Side-chain replacements in a nanobody against RimM

The surface covered by this nanobody was a patch of beta strands and adjoining loops near the C-terminal end of its target, the ribosome maturation factor RimM from Chloroflexota. The target sequence may represent just one domain of the protein. All structures and binding outcomes described here came from computation, and none was measured.

Target: MSHGADEKHQANPKVLVGIILGTKGVYGELKIQPHTDNLDRFLPGSKLLLLDELVEIEHSRFERGNYIVKINNIDTLEQARDLQGDILEIHSEYLSSTSTDVYYYYHILDMDVWTRDGEYLGKISEIISTGSNDVYVVSGEGRDILIPALSEVVLDVDVDVRKMVVNLQEFL

Starting nanobody: DVQLQESGGGLVQAGGSLRLSCAASGSSLSNLLVGWWRQAPGKEREFVARIVLAISTRLADSVKGRFTISIDSAENTLALQMNRLKPEDTAVYYCFAAYLRQYWGQGTQVTVSS

The predicted pose of the binder on its target:
């Protein structure tokens, strides 16, 4: 059963993971529009292709529907600015890595959740996949609340300080 | 807005059973986090059981094996079947629903006599 190996050796398929929209700050951070349902692609330690070269995510945060990432060896605004419009890819053979999924859940579970007005809501106790977006169960303060991982709801995610900021504003 | 109304509380002897019901209007319970919390006199409110999006079910360790939580989607009601009741289960039981907002029922009293 070696017929597939010859085809893999000849083929080098690449899958779009994200698009570099621009820069953030002056230390080389990039604003990435995600084009993948697997959000662990942007976790620290993840390896992606940029301009056909393997690069590594040093740190990342989710902000207003996009990821803000720091990539190794991209350290200045000038370097980051040159990458605007370029794409991040992954070889298709790495699409099912389970270690990245575990690392993603580790960073999100137990994350503190706050409203933009400064009210503490509790910690993320459970992540539920629905086929379209993740949904976070936030537990604490004598209650549970359900937060859909949508850009109009999740305003900021800082994996380094383990803090999420959400918008709970009702219809007016 | 979601409106919640509990029923089914009352007095029961230890070892007995009760079934609490929570009728909901304003949204389908299958699209929410729904569950039960309870508060005994002089104690803090404590988690009992929840169902999230009709997918994920969790019960407190103190009630596992005795209580069952379920949704009747056709009637849009949440149920808590409580078996082998103990005096320690005496409390006001609150139906709870949440998405971005939280909704609480007014509570129903469960009293378990020894």
């Amino acid at each position: 059963m070696s017929h597939g190996a010859d085809e893999k050796h000849q083929a080098n398929p690449k899958v779009l993971v994200g698009i570099i929209l621009g820069t953030k700050g002056v230390y080389g951070e990039l604003k990435i529009q995600p084009h993948t349902d697997n959000l662990d692609r942007f976790l620290p330690g993840s390896k992606l292709l940029l301009l056909d070269e393997l690069v590594e995510i040093e740190h990342s945060r989710f902000e207003r529907g996009n990821y803000i990432v720091k990539i190794n060896n991209i350290d200045t605004l000038e370097q980051a600015r040159d990458l605007q419009g370029d794409i991040l890819e992954i070889h298709s053979e790495y699409l099912s890595s389970t270690s990245t999924d575990v690392y993603y859940y580790y960073h999100i579970l137990d994350m503190d959740v706050w409203t933009r007005d400064g009210e503490y809501l509790g910690k993320i106790s459970e992540i539920i996949s629905t086929g379209s977006n993740d949904v976070y169960v936030v537990s604490g303060e004598g209650r549970d609340i359900l937060i859909p991982a949508l850009s109009e709801v999740v305003l900021d995610v800082d994996v380094d300080v383990r803090k999420m900021v959400v918008n709970l504003q009702e219809f007016l | 807005d979601v409106q919640l109304q509990e029923s089914g509380g009352g007095l029961v002897q230890a070892g007995g059973s009760l079934r609490l019901s929570c009728a909901a209007s304003g949204s389908s319970l299958s699209n929410l986090l729904v569950g039960w919390w309870r508060q005994a006199p002089g104690k803090e409110r404590e988690f009992v059981a929840r169902i999230v999006l009709a997918i994920s079910t969790r019960l407190a360790d103190s009630v596992k094996g005795r209580f069952t939580i379920s949704i009747d989607s056709a009637e849009n009601t949440l149920a808590l079947q409580m078996n082998r009741l103990k005096p320690e289960d005496t409390a006001v039981y609150y139906c709870f629903a949440a998405y971005l907002r939280q909704y609480w029922g007014q509570g129903t009293q469960v009293t378990v006599s020894s």

Residues were numbered sequentially along each chain, without an antibody numbering scheme. On the target, the patch took in strand residues from S125 to P148, along with loop residues such as G142, V153 and L168. The starting nanobody could not be placed on the target with confidence. Each mutant was built on the best design so far and compared with it.

1. L53V, in the binder's CDR2, reduced predicted binding. Valine kept the position hydrophobic but was shorter and branched closer to the backbone. Neither version had a reliable placement on the target, so there were no contacts to explain the loss. The starting sequence remained the best design so far.

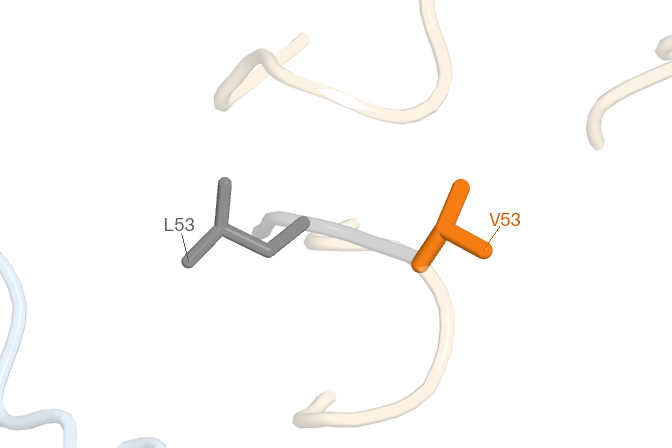
L53V, with the old binder laid onto the new pose and no target residue near enough to draw; close-ups show the old side chain in gray, the new one in orange and target residues in blue. Only one of the repeated predictions is pictured each time, with dashes for its possible hydrogen bonds; the text counts only contacts that most of the models share.

2. L100M, in CDR3, improved predicted binding. Where the leucine version had no dependable pose, the mutant settled onto the target with M100 against its P148, V153, L168 and F171. Methionine's flexible, unbranched side chain plausibly suited this nonpolar cluster, although there was no earlier pose to show whether leucine had fitted badly. L100M was carried forward.

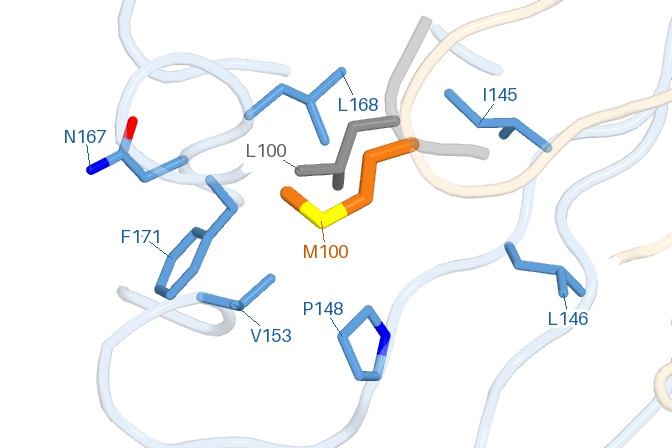
L100M with target residues including P148, V153, L168 and F171.

3. Y99I, next door in CDR3, brought a large predicted loss. Y99 had rested against the target's L146 and P148 and made a backbone-to-backbone hydrogen bond with L146. With isoleucine, the model could no longer position the binder confidently. A flat aromatic ring often sits well against proline, and a smaller, beta-branched side chain probably could not provide the same surface. Tyrosine stayed.

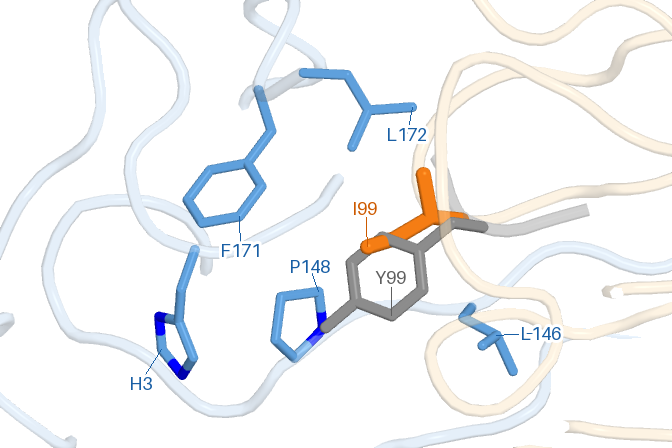
Y99I with target residues including L146, P148 and F171.

4. With A98S, also in CDR3, the modelled interaction got stronger. Alanine had only grazed the target's D144, I145 and L146, whereas serine lay against I145 and hydrogen-bonded to the backbone of L146. Elsewhere, the binder's S56 gained contact with the target's I128, and Y99 lost its backbone bond to L146. The likely benefit was a small hydroxyl-bearing side chain that could meet the polar backbone of a target strand without crowding it. A98S joined L100M in the best design so far.

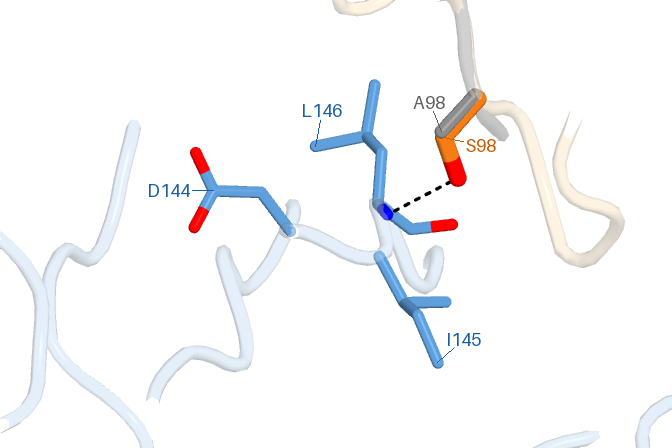
A98S beside the target's D144, I145 and L146, with the old binder laid onto the new pose.

5. The CDR1 mutant L33N scored far below the best design so far. L33 had been in contact with the target's V137, D144 and L146, and the asparagine version had no trustworthy pose. The two side chains are similar in size, so the trouble was probably a polar amide placed against the hydrocarbon of V137 and L146. Leucine was retained.

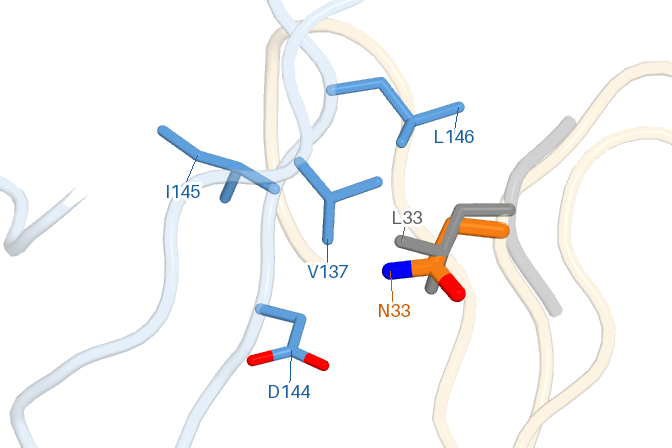
L33N with the target's V137, D144, I145 and L146.

6. V52L+R58K, both in CDR2, made the binder much less likely to bind, by the model. V52 had nestled against the target's I128, V137 and L146, while R58 had formed a salt bridge with the target's E126. The mutant could not be placed reliably. Leucine may have crowded a space that suited valine, or lysine may have engaged E126 less well than arginine. The two effects could not be separated, and neither replacement was kept.

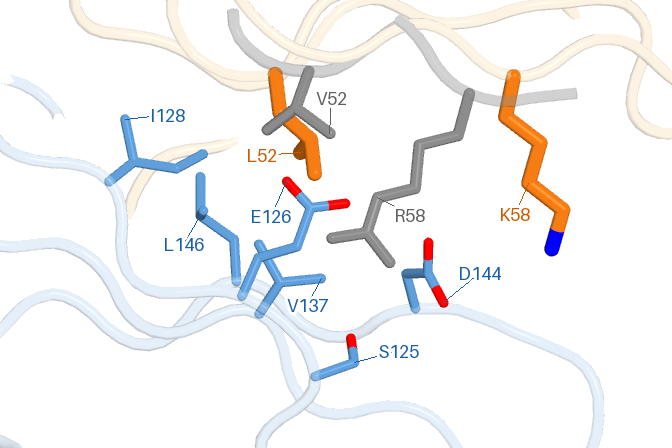
V52L+R58K with target residues including E126, I128, V137 and L146.

7. Predicted binding was reduced by L59E, in CDR2. Neither leucine nor glutamate made lasting contact with the target, and the only contact change was that the binder's framework residue W37 now touched the target's D144. The contacts did not explain the loss, and the replacement was dropped.

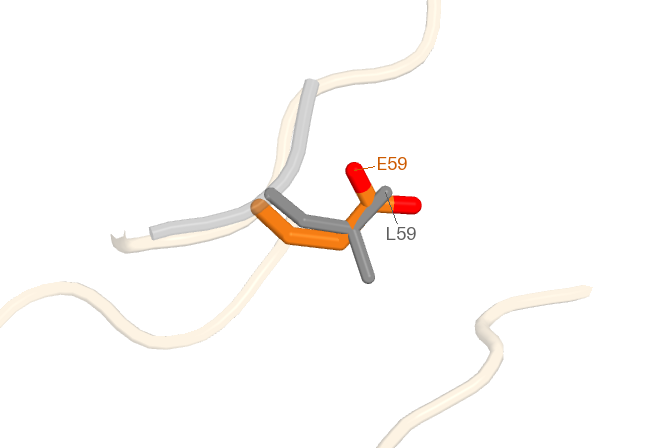
L59E, with no target residue close enough to be drawn.

8. R58Y+Q102E, in CDR2 and CDR3 respectively, gave a predicted gain. Position 58 gave up its salt bridge with the target's E126, and the tyrosine found no consistent partner. Q102 had hydrogen-bonded to the target's R143 and touched both R143 and I145. E102 lost the I145 contact but stayed against R143, now in a salt bridge. Setting an acid opposite that arginine was an appealing explanation, but neither replacement was tested alone, so the credit belonged to the pair. Both were carried forward, along with A98S and L100M.

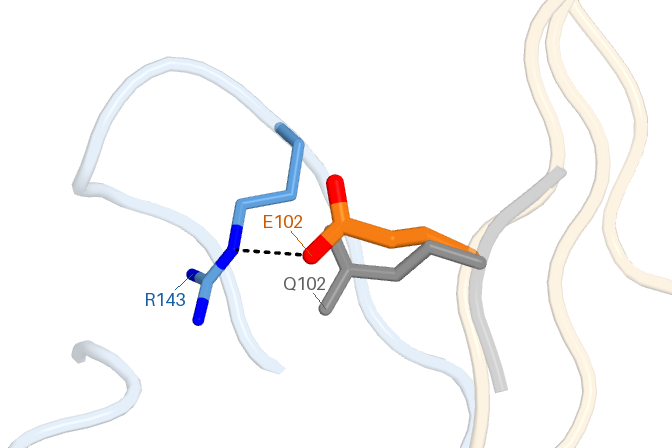
Q102E beside the target's R143, with the old binder laid onto the new pose.

9. L33G, in CDR1, made the modelled interaction far weaker. Leucine had spanned the target's V137, D144 and L146, but glycine only brushed L146. CDR3 contacts shifted too: the binder's F96 left R143, S98 left I145 and gained a hydrogen bond to the D144 backbone, and Y99 came against L146. Removing the side chain probably left a gap that these adjustments could not fill. Together with L33N, this suggested that the position needed nonpolar bulk, and L33 stayed.

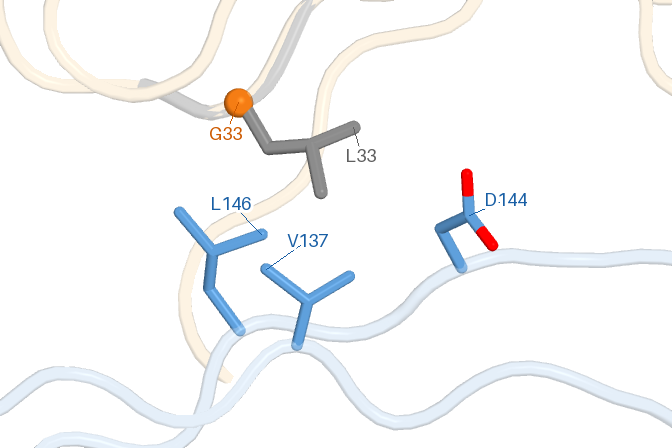
L33G with the target's V137, D144 and L146.

10. N31D, also in CDR1, left predicted binding essentially unchanged. Neither the amide nor the acid engaged the target in any sustained way, which probably explained why the added negative charge mattered so little. The best design so far kept N31.

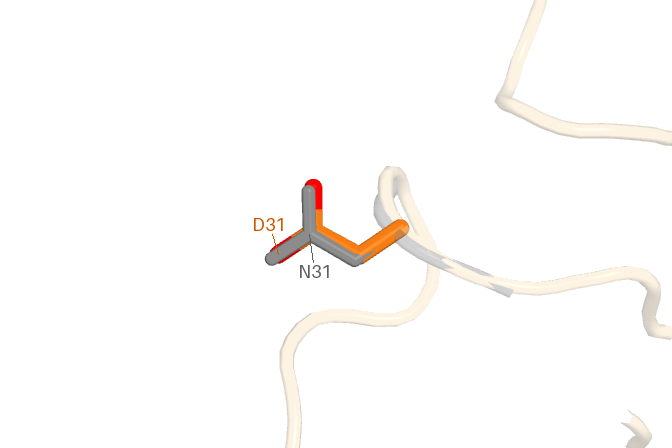
N31D, with no target residue within drawing range.

11. The CDR2 mutant T57I scored about level with the best design so far. Both residues are beta-branched, and neither had a regular partner on the target, so the extra hydrocarbon apparently had nothing to lie against. It was not adopted.

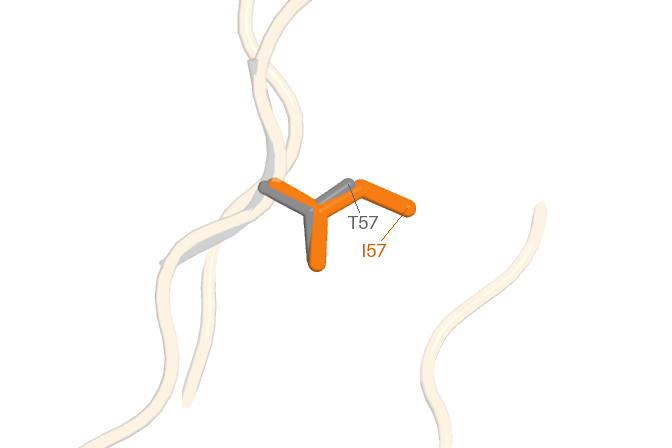
T57I, with no target residue near enough to appear.

12. For R50T, in CDR2, the predicted loss was large. R50 had formed salt bridges with the target's E126 and D144, and with threonine there was no longer a credible pose. Arginine's long side chain ends in a broad, positively charged group that can serve neighbouring acids at once. Threonine had neither the reach nor the charge, which was the likely cause of the loss. R50 was retained.

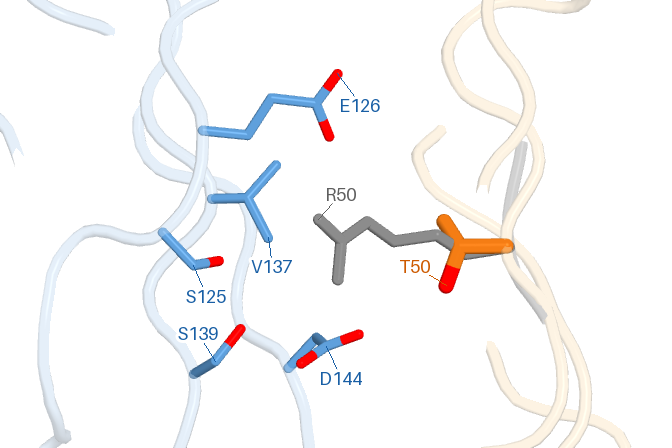
R50T near target residues including E126, V137 and D144, with the mutant laid onto the earlier design's pose.

13. With S28N+M100L, in CDR1 and CDR3, predicted binding was about the same. Position 28 stayed clear of the interface in both forms. L100 kept methionine's backbone hydrogen bond with the target's L146 and its contacts with P148 and V153, while trading L168 for I147. Leucine thus seemed an adequate fit for the nonpolar cluster in this background, despite the gain from L100M in mutant 2. Neither replacement was taken up.

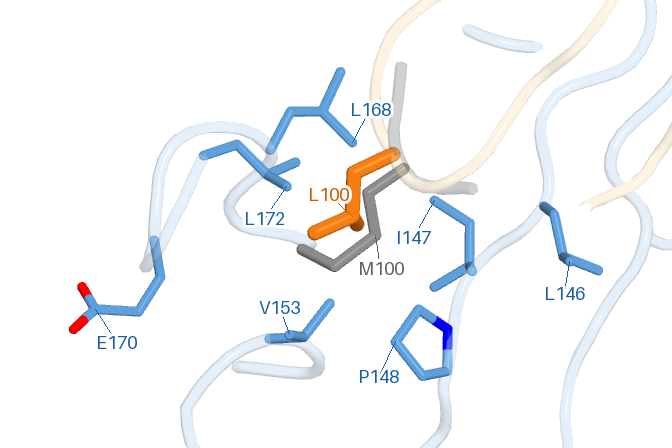
M100L with target residues including L146, I147, P148, V153 and L168.

14. R50K+R101L, in CDR2 and CDR3, sharply reduced predicted binding. K50 held on to the salt bridge with the target's D144 but lost the one with E126. R101 had been free of the target, and L101 made only glancing contact with L168. Elsewhere on the binder, S56 lost its hydrogen bond to E126, I55 came away from I128, and R45 lost its bond to the G142 backbone. Y58 now touched and hydrogen-bonded to E126, and Y99 touched L146. Read alongside R50T, this suggested that position 50 needed arginine's reach and shape as well as its charge, though R101L could have contributed. Both arginines stayed.

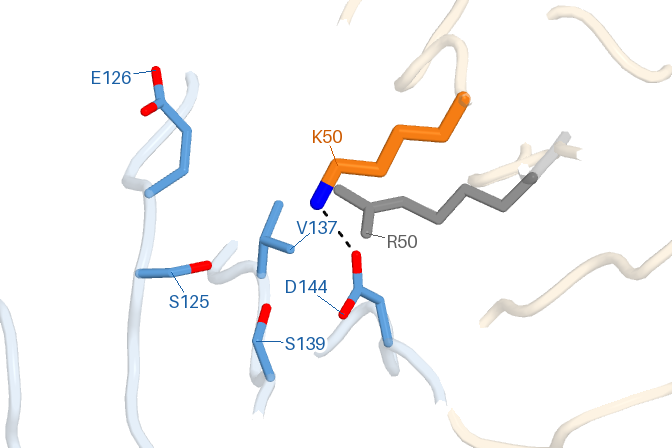
R50K with target residues including E126, V137 and D144.

15. T57I+M100L, in CDR2 and CDR3, produced no clear predicted gain or loss. Position 57 again stayed out of contact. L100 preserved the backbone bond with the target's L146 and the contacts with P148, V153 and L168, and added I147 and F171. Since T57I alone had been neutral, this was better evidence that either hydrophobic residue could now serve at position 100. The contacts did not reveal why methionine had mattered earlier. The best design so far was left as it was.

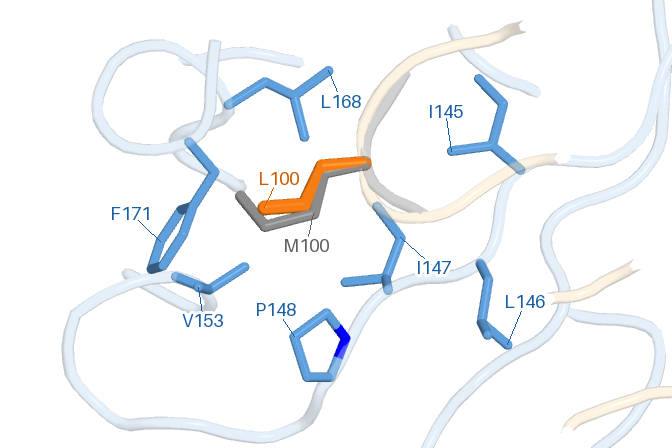
M100L with target residues including I147, P148, V153, L168 and F171.

16. After A54D, in CDR2, the binder was about as likely to bind as before, by the model. Neither alanine nor aspartate held a contact with the target. The position probably had room for a charge even though its neighbours lay in the interface. Alanine was kept.

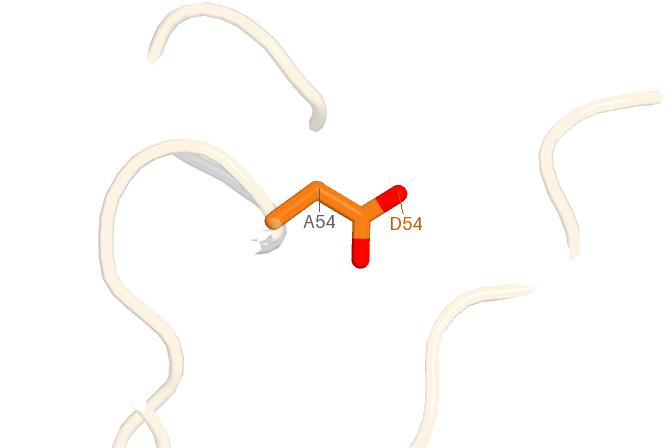
A54D, with no target residue close enough to show.

17. Y58K+S98A, in CDR2 and CDR3, weakened the modelled interaction. Neither residue at position 58 engaged the target consistently, so lysine did not restore the salt bridge that R58 had made with E126. A98 lost serine's hydrogen bond to the target's L146 backbone and only skimmed D144, I145 and L146, while the binder's Y99 gained contact with L146. Because A98S alone had helped in mutant 4, the missing hydroxyl was the likelier cause, although a share for Y58K could not be excluded. Neither was kept.

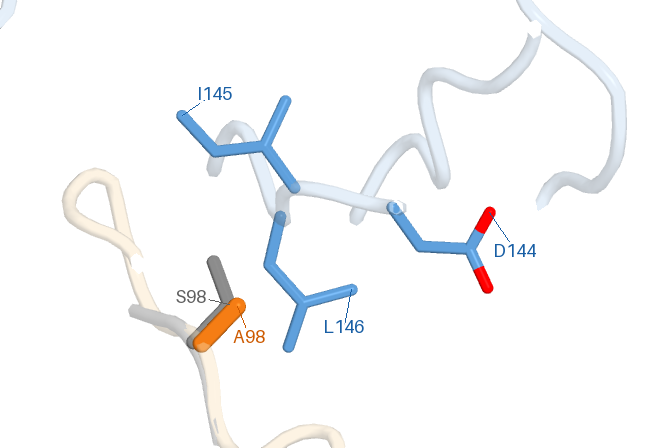
S98A with the target's D144, I145 and L146.

18. L33R, in CDR1, scored far below the best design so far. Leucine's contacts with the target's V137, D144 and L146 gave way to a complex too uncertain to interpret. Arginine might in principle have paired with D144, but it also brought a long, charged side chain to a largely nonpolar spot. As with asparagine and glycine, the probable problem was the loss of a well-fitting hydrophobic group, and the replacement was discarded.

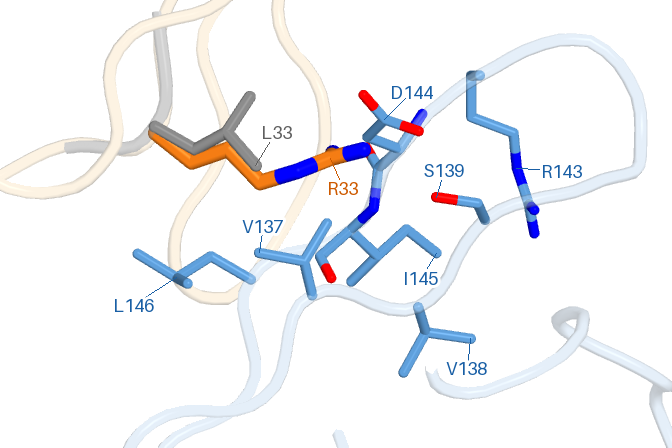
L33R near target residues including V137, D144 and L146, with the mutant laid onto the earlier design's pose.

The best design overall was mutant 8, which differed from the start by R58Y+A98S+L100M+Q102E. Its predicted binding was far above that of the starting nanobody, although confidence in the modelled interface was only moderate.

Final nanobody: DVQLQESGGGLVQAGGSLRLSCAASGSSLSNLLVGWWRQAPGKEREFVARIVLAISTYLADSVKGRFTISIDSAENTLALQMNRLKPEDTAVYYCFASYMREYWGQGTQVTVSS

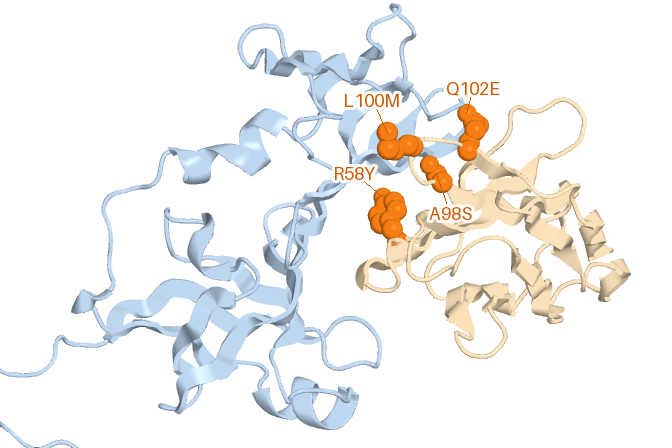
The whole final complex, with the target in pale blue, the binder in pale orange and the side chains that differ from the start as orange spheres.

For this target, the predictions favored a hydrophobic centre with matched charges beside it. The binder's L33, V52, L53 and I55 together covered the target's I128, V135, V137 and L146. Leucine at 33 had the strongest support, since polar, charged and glycine replacements all brought large predicted losses. In CDR3, the model favored a small hydrogen-bonding serine at 98 for the L146 backbone, tyrosine at 99 against P148, and methionine at 100 for P148, V153 and L168, with leucine comparable in the later background.

Among the charges, the predictions favored arginine at binder position 50, linking the target's E126 and D144. The target's R143 was surrounded by the binder's W37, F96 and W104 and paired with E102, an acid whose support came only jointly with R58Y. Binder positions 28, 31, 54 and 57 tolerated the replacements tried but offered no predicted gain. The changes to avoid, by the model, were removing the leucine at 33, the ring at 99 or the arginine at 50, along with L53V, L59E and the pairs V52L+R58K, R50K+R101L and Y58K+S98A.